A nanobody against an ASCH domain-containing protein

Let's begin with the surface this nanobody covers. The target is an ASCH domain-containing protein from Rhodobacterales, and the patch combines strands, short helical stretches and a loop carrying histidine, phenylalanine and proline.

Here is the target: MATLHLPLKGVYFDQIKSGEKVEEYRLATPFWVKRIEGREYDGIELAKGYPPKGDTSRRITRQWRGYRKTTITHPHFGPDPVEVYAIRVNP

And here is the starting nanobody: QVQLQESGGGLVQPGGSLRLSCAASGSDVHLDMMGWYRQAPGKQRELVAAIYEAGYTKYADSVKGRFTISRDNAKNTVYLQMNSLKPEDTAVYYCTALNLGLRRFYWGQGTQVTVSS

Predicted complex (target, then binder):
């Protein structure tokens, strides 16, 4: 099995690193469906942006603990339902 | 916060074309989706088109083949090319954006598109 690579914007990476953020959301677009739906991984590599290979200061590893697929109907996500993967990134 | 500024609306004859632009500015410029909603008088607001970071697009059935959404990620700007316009396309068009991480959905102030003789 392979490693799932998740690039993240700044504050979300830090929140996962600290343990504050336990799920990372991705919109269920064809790109993410191909990478998540029905897949199993050895682990997750989270990166702060797109660091060069070998830059360990902006990378962390987590155990693959699966995901949940859910549809969110809430005004904070707009007037239409939004389908997301909630990927477990901390215990 | 993100501010969305629309431009390009106006009056056009049936069969004509318009190009809408919307620039996003502010501190929360990571936008998982940008798009356009429209609302005609007495109608519910409806999604017209959306574009996602990986270039995936969605369109309302009523505009497929006539409208094209595109995005310039370097400028955080979304465009809507509207061709073969019909009177039924008359509406206020709202630029929208979603920051999924912050759970925030942003609306522009809207721009009027009128398709009439």
């Amino acid at each position: 099995m392979a490693t799932l690579h998740l690039p993240l914007k700044g504050v979300y990476f830090d929140q996962i690193k600290s343990g504050e953020k336990v799920e990372e959301y991705r919109l269920a677009t064809p790109f993410w469906v191909k990478r998540i739906e029905g897949r199993e991984y050895d682990g997750i590599e989270l990166a702060k942006g797109y660091p060069p290979k070998g830059d360990t200061s902006r990378r962390i590893t987590r155990q693959w603990r699966g995901y949940r697929k859910t549809t969110i109907t809430h005004p904070h996500f707009g007037p239409d339902p939004v389908e997301v993967y909630a990927i477990r990134v901390n215990p | 916060q993100v501010q969305l500024q629309e431009s390009g609306g106006g009056l056009v004859q049936p069969g004509g074309s318009l190009r809408l632009s919307c620039a996003a500015s502010g501190s929360d410029v990571h936008l998982d989706m940008m798009g356009w909603y429209r609302q005609a008088p007495g109608k519910q607001r409806e999604l017209v088109a959306a574009i996602y970071e990986a270039g995936y697009t969605k369109y309302a059935d009523s505009v497929k083949g006539r409208f094209t959404i595109s995005r310039d990620n370097a400028k955080n700007t979304v465009y809507l090319q509207m061709n073969s316009l019909k009177p039924e396309d008359t509406a206020v068009y709202y630029c929208t954006a979603l920051n999924l991480g912050l759970r925030r959905f942003y609306w522009g102030q809207g721009t009027q598109v009128t398709v009439s003789s």

Residues are numbered sequentially along each chain, with no antibody numbering scheme. Every structure and every change in binding here is computed rather than measured.

At the start, the binder's CDR3 loop lays Leu100 across the target's strands and Phe105 along the target loop around Phe77. CDR2 meets the target from Leu27 to Phe31, and CDR1 reaches its Lys9. We compare each mutant with the parent, meaning the best design so far.

The first mutant has alanine in place of Tyr52 in CDR2 and phenylalanine in place of Leu102 in CDR3. The pair seems to diminish predicted affinity sharply. In the parent, Tyr52 rests against the target's Leu27 and Thr29, and Leu102 makes a backbone hydrogen bond to its Tyr12. The mutant cannot be placed reliably on the target. Losing the tyrosine ring may be responsible, but we cannot separate the two replacements.

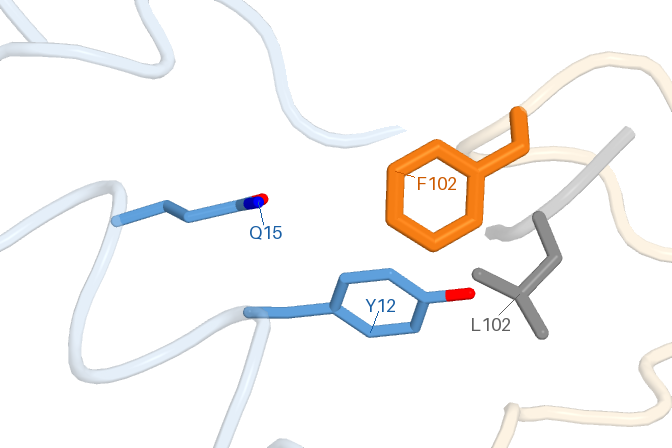
Phenylalanine in place of Leu102, with the old side chain gray, the new one orange, and the target's Tyr12 and Gln15 blue. Here and below, any dashes link polar atoms that lie close in one sampled model; the text follows the consensus of the predictions, so the two can differ.

If the binder takes on lysine in place of Leu100 and serine in place of Arg104, both in CDR3, its engagement is predicted to be severely impaired. Leu100 sits among the target's Tyr25, Arg26, Leu27, Phe77 and Val84, whereas Arg104 only grazes its His76. No dependable bound arrangement emerges, and the likelier cause is a charge introduced into that largely nonpolar site.

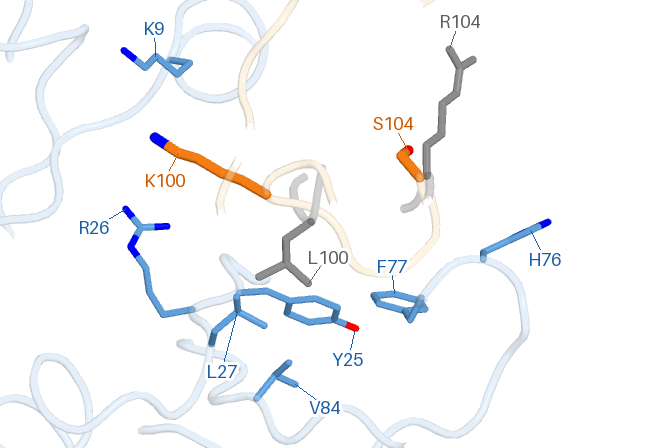
Lysine in place of Leu100 and serine in place of Arg104, laid onto the parent's pose near the target's Tyr25, Leu27, His76 and Phe77.

Introduced into the parent, alanine in place of His30 in CDR1 and glutamate in place of Leu102 produce a gain in modelled binding. Where the histidine leaned on the target's Lys9, the alanine makes a backbone hydrogen bond, and the binder's Asp32 gains a salt bridge to that lysine. Glu102 itself hardly reaches the target's Tyr12, so the benefit may lie around the lysine, though neither replacement is tested alone. The binder also shifts: its framework residues Tyr37 and Arg45 take over from Leu98 against the target's Phe77. This mutant becomes the parent.

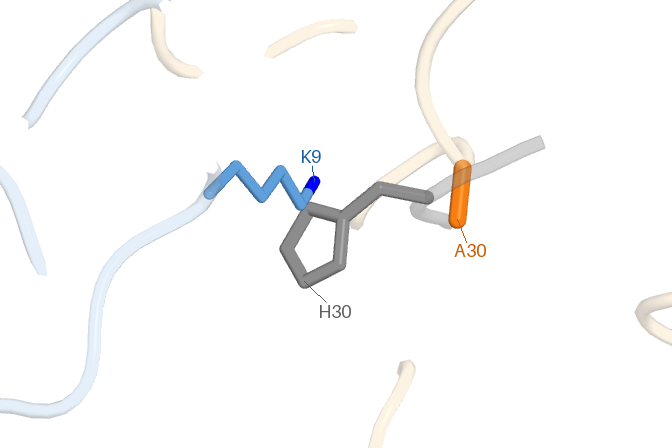
Alanine in place of His30, beside the target's Lys9.

With leucine in place of Gly101 and tyrosine in place of Phe105, both in CDR3, the binder plausibly binds much worse, going by the prediction. Leu101 reaches the target's Tyr12 and Lys21, where glycine made almost no contact. Phe105, which in this parent lies along the target from Ile72 to Pro75, loses the proline when it becomes tyrosine. The new bonds to the target's Lys9 also vanish. Either the added bulk or the hydroxyl could be responsible.

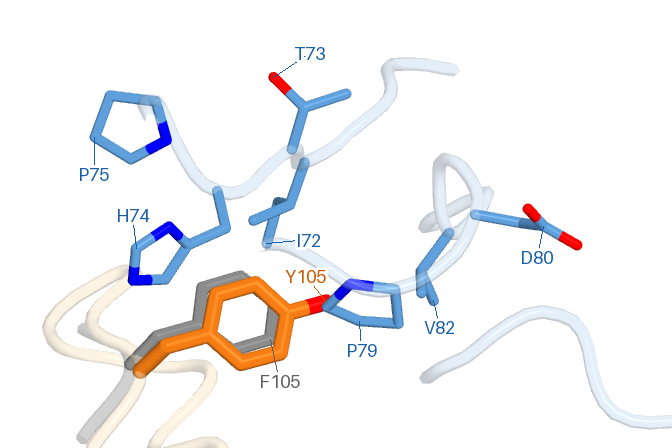
Tyrosine in place of Phe105, with the target's Ile72, Thr73, His74 and Pro75.

For the binder in complex, serine in place of Ala30 with asparagine in place of Leu100 is computed to be a strongly affinity-reducing change. The parent uses these positions to hold the target's Lys9 and its strands, and the mutant finds no trustworthy position. Asparagine is about the size of leucine but polar, which suggests that size alone does not satisfy the strand site, although the serine may contribute.

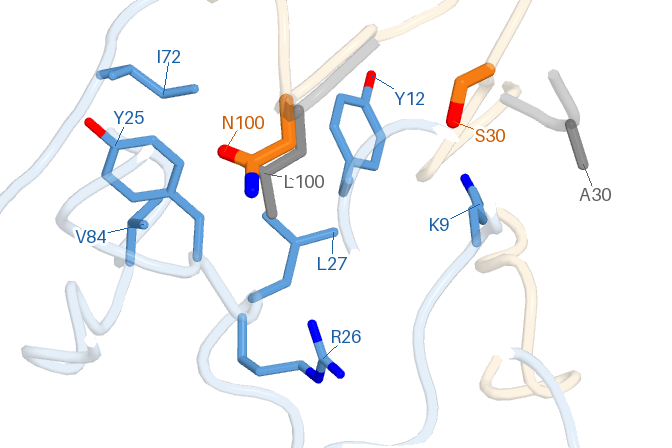
Asparagine in place of Leu100 and serine in place of Ala30, laid onto the parent's pose near the target's Lys9, Tyr25, Leu27 and Val84.

Given histidine in place of Tyr52 and isoleucine in place of Leu100, the mutant is expected to fall far short of the parent in binding. Both replacements are chemically mild, yet the complex becomes too uncertain to read. Both original residues touch the target's Leu27, so exact shape may matter there, whether it is the tyrosine's larger ring or the leucine's branching.

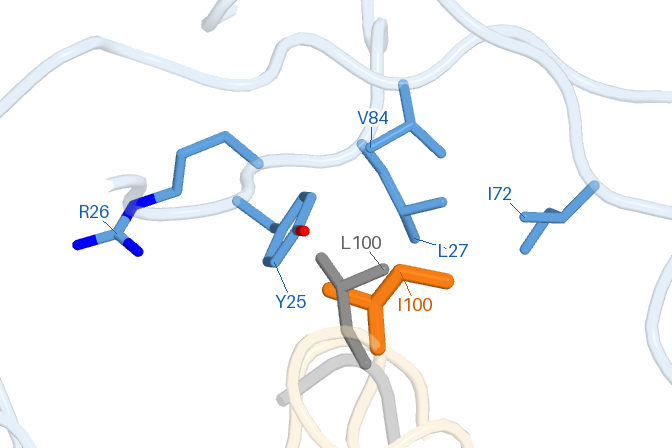
Isoleucine in place of Leu100, among the target's Tyr25, Arg26, Leu27 and Val84.

Next, in CDR3, arginine in place of Thr96 and glycine in place of Arg103 seem to diminish predicted affinity greatly. Thr96 hydrogen-bonds to the target's His74 and lies against its Phe77, while the much longer arginine merely brushes its His74 and Asp80. The binder's Tyr37 and Tyr94 lose hold of that phenylalanine too, and Gly103 gives up contact with the target's Tyr25.

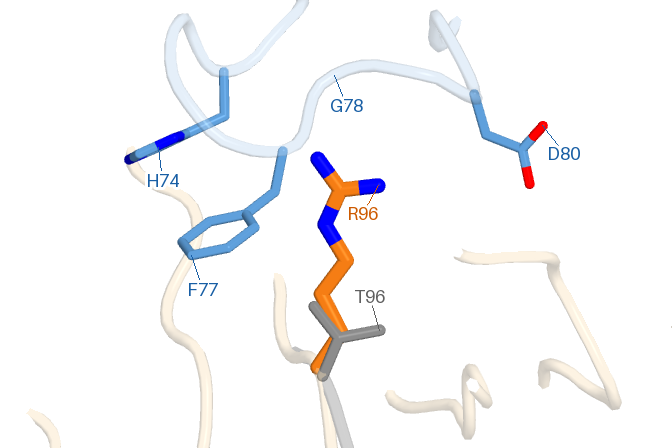
Arginine in place of Thr96, near the target's His74, Phe77 and Asp80.

If the binder takes on only glycine in place of Arg103, its engagement is predicted to be roughly preserved. The arginine touches the target's Tyr25 but also sits near its positively charged Arg68, so removing it may trade a contact for relief from repulsion. This points to Arg96 as the main trouble in the previous mutant. The parent stays as it is.

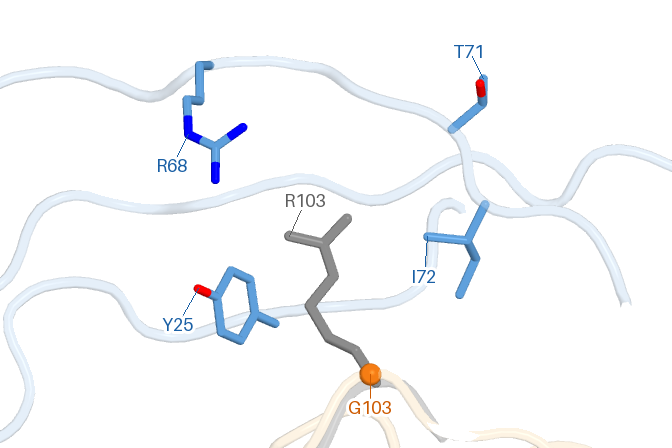
Glycine in place of Arg103, near the target's Tyr25 and Arg68.

Introduced into the parent's CDR2, tyrosine in place of Ala54 produces a gain in computed binding. Alanine has no lasting contact in this parent, whereas tyrosine reaches the target's helical Phe31 and Trp32, plausibly because an aromatic ring fits well against those rings. The binder shifts again, returning Leu98 and Leu100 to the target's Phe77 and Tyr37 to its Pro79. Here a single replacement earns the credit, and we carry it forward.

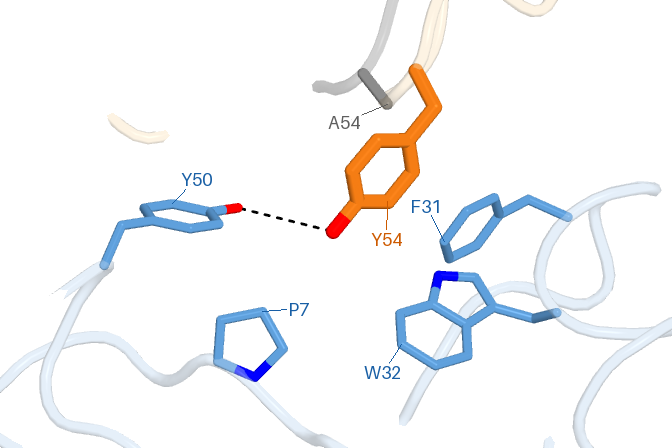
Tyrosine in place of Ala54, with the target's Pro7, Phe31, Trp32 and Tyr50.

With valine in place of Tyr54, the modelled binder plausibly binds worse. Valine keeps no steady hold on the target's Phe31 or Trp32, and the binder slides, with Tyr37 leaving the target's Pro79 and Asp80 for its Phe77. Being hydrophobic is apparently insufficient without the ring's reach.

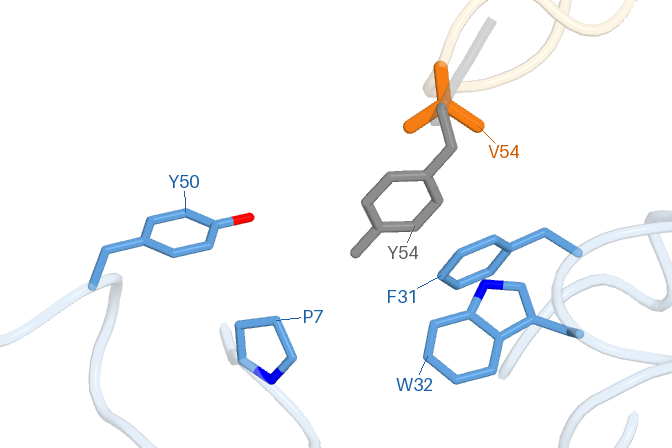
Valine in place of Tyr54, near the target's Phe31 and Trp32.

In the complex, tryptophan in place of Gly101 is predicted to be an affinity-reducing change. Glycine only skims the target's Tyr12, while tryptophan covers its Tyr12, Lys21 and Tyr25 and hydrogen-bonds to its Gln15. Meanwhile the binder's Ala30 and Glu102 lose their backbone hydrogen bonds to the target. The contacts alone don't settle why this is worse, but the ring may be too bulky for this spot.

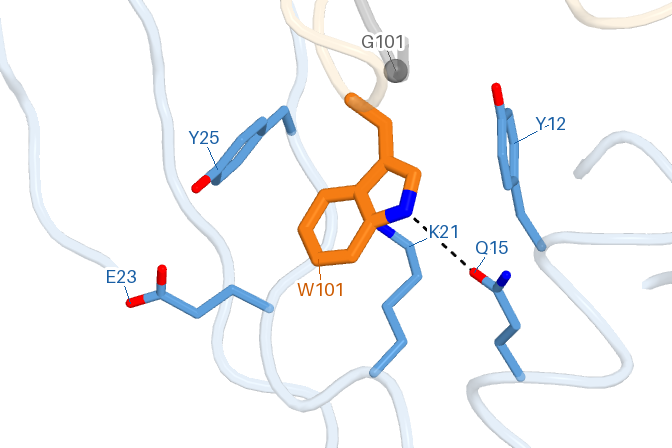
Tryptophan in place of Gly101, with the target's Tyr12, Gln15, Lys21 and Tyr25.

Given glutamine in place of Phe105, the mutant is expected to fall short of the parent in binding. Phe105 now lies on the target's Phe77, Gly78 and Pro79, with a backbone-to-backbone hydrogen bond to its His76. Glutamine keeps that bond and adds one to the glycine's backbone, but it covers less of the loop, and the binder's Leu100 loses the target's Phe77. The polar bond apparently cannot repay the loss of a flat, nonpolar face.

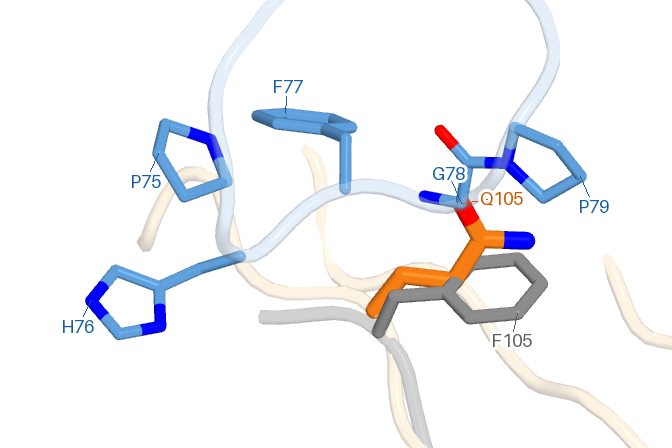
Glutamine in place of Phe105, along the target's His76, Phe77, Gly78 and Pro79.

Glycine in place of Asp32 in CDR1, together with tryptophan in place of Tyr54, seems to diminish computed affinity steeply. Position 32 makes little contact before or after. Tryptophan keeps the target's Trp32 but trades its Phe31 for Pro7 and Tyr50, and the binder moves, pulling Leu98 and Leu100 off the target's Phe77. The larger ring may steer that movement, or the glycine may loosen CDR1.

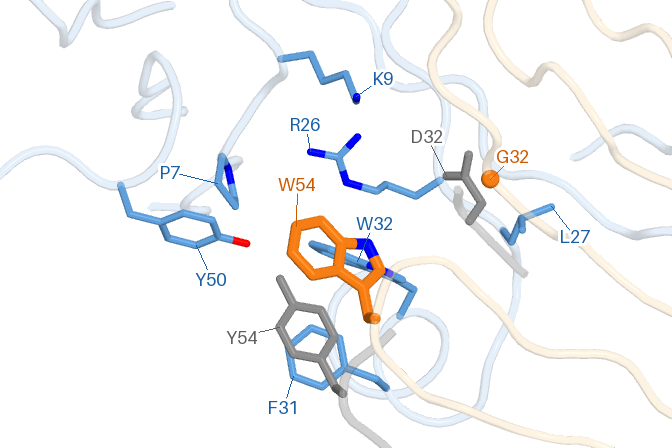
Tryptophan in place of Tyr54 and glycine in place of Asp32, with the target's Pro7, Leu27, Phe31, Trp32 and Tyr50.

If the binder takes on arginine in place of Gly101 and leucine in place of Phe105, its engagement is predicted to be impaired. Arg101 meets the target's Tyr12 and Tyr25 and forms a salt bridge with its Glu24, but also approaches its like-charged Lys21 and Arg26. As the binder shifts, Leu105 leaves the target's His76 to Pro79 stretch for its His74. Repulsion and the lost loop contacts are both reasonable explanations.

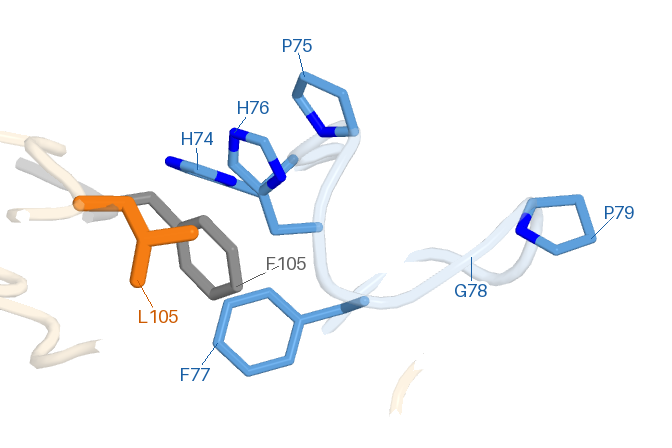
Leucine in place of Phe105, beside the target loop from His74 to Pro79.

Introduced into the parent, asparagine in place of Gly101 and glycine in place of Arg103 produce a gain in predicted binding. Asn101 rests on the target's Tyr12 and hydrogen-bonds to its Lys21, as a compact, neutral amide can without repulsion. Gly103 surrenders the arginine's contacts with the target's Tyr25 and Phe77. The binder's Ala30 and Glu102 lose backbone hydrogen bonds, but its Asp32 gains the target's Leu27 and its Glu53 bonds to the target's Trp32. Glycine alone was about neutral earlier, which hints at the asparagine, but that parent sat differently, so the credit stays with the pair. Both are carried forward.

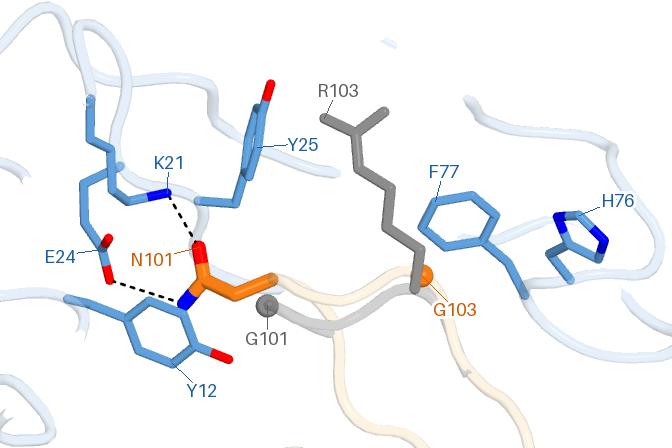
Asparagine in place of Gly101 and glycine in place of Arg103, with the target's Tyr12, Lys21, Tyr25 and Phe77.

With leucine in place of Gly103 and tyrosine in place of Phe105, the binder plausibly binds far worse in the prediction. Leu103, like the glycine, makes scant contact. Tyr105 moves to the target's His74, abandoning the backbone bond and the packing from its His76 to Pro79, and the binder's Leu98 and Leu100 both lose the target's Phe77. Tyrosine here has now featured in two large predicted losses, though never alone.

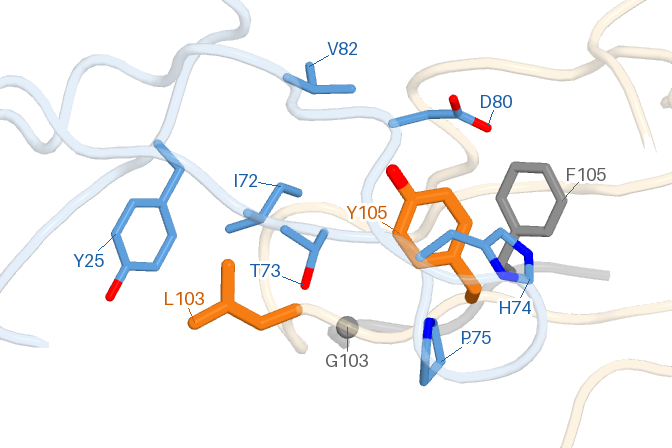
Tyrosine in place of Phe105 and leucine in place of Gly103, near the target's Tyr25, Ile72 and His74.

The best design overall therefore carries Ala30, Tyr54, Asn101, Glu102 and Gly103. Its interface is modelled with confidence, and it is predicted to bind far better than the starting nanobody.

Here is its sequence: QVQLQESGGGLVQPGGSLRLSCAASGSDVALDMMGWYRQAPGKQRELVAAIYEYGYTKYADSVKGRFTISRDNAKNTVYLQMNSLKPEDTAVYYCTALNLNEGRFYWGQGTQVTVSS

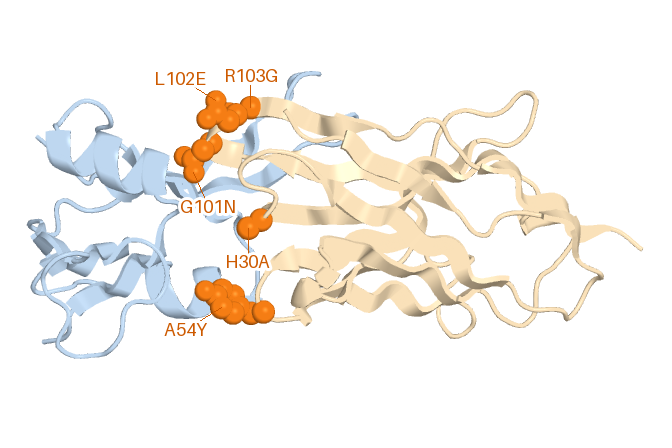
The whole final complex, with the target pale blue, the binder pale orange and the side chains that differ from the start as orange spheres.

So what does this target want? The predictions favor three nonpolar anchors on the binder: leucine at 100 on the target's strands, phenylalanine at 105 along its Phe77 loop, and tyrosine at 54 against its Phe31 and Trp32. The binder's Tyr37, Tyr52, Tyr56, Leu98 and Trp107 surround these with further packing. Near the target's Tyr12 and Lys21, the predictions favor a compact, neutral hydrogen-bonding residue at binder position 101, paired with glycine at 103. Alanine at 30 and glutamate at 102 are likewise favored as a pair.

They disfavor a short side chain at 54, glutamine at 105 and tryptophan at 101, despite the extra surface that ring touches. With less certainty, because these replacements came in pairs, they also argue against disturbing Leu100 or Tyr52, placing arginine at 96 or 101, and using tryptophan at 54 or tyrosine at 105.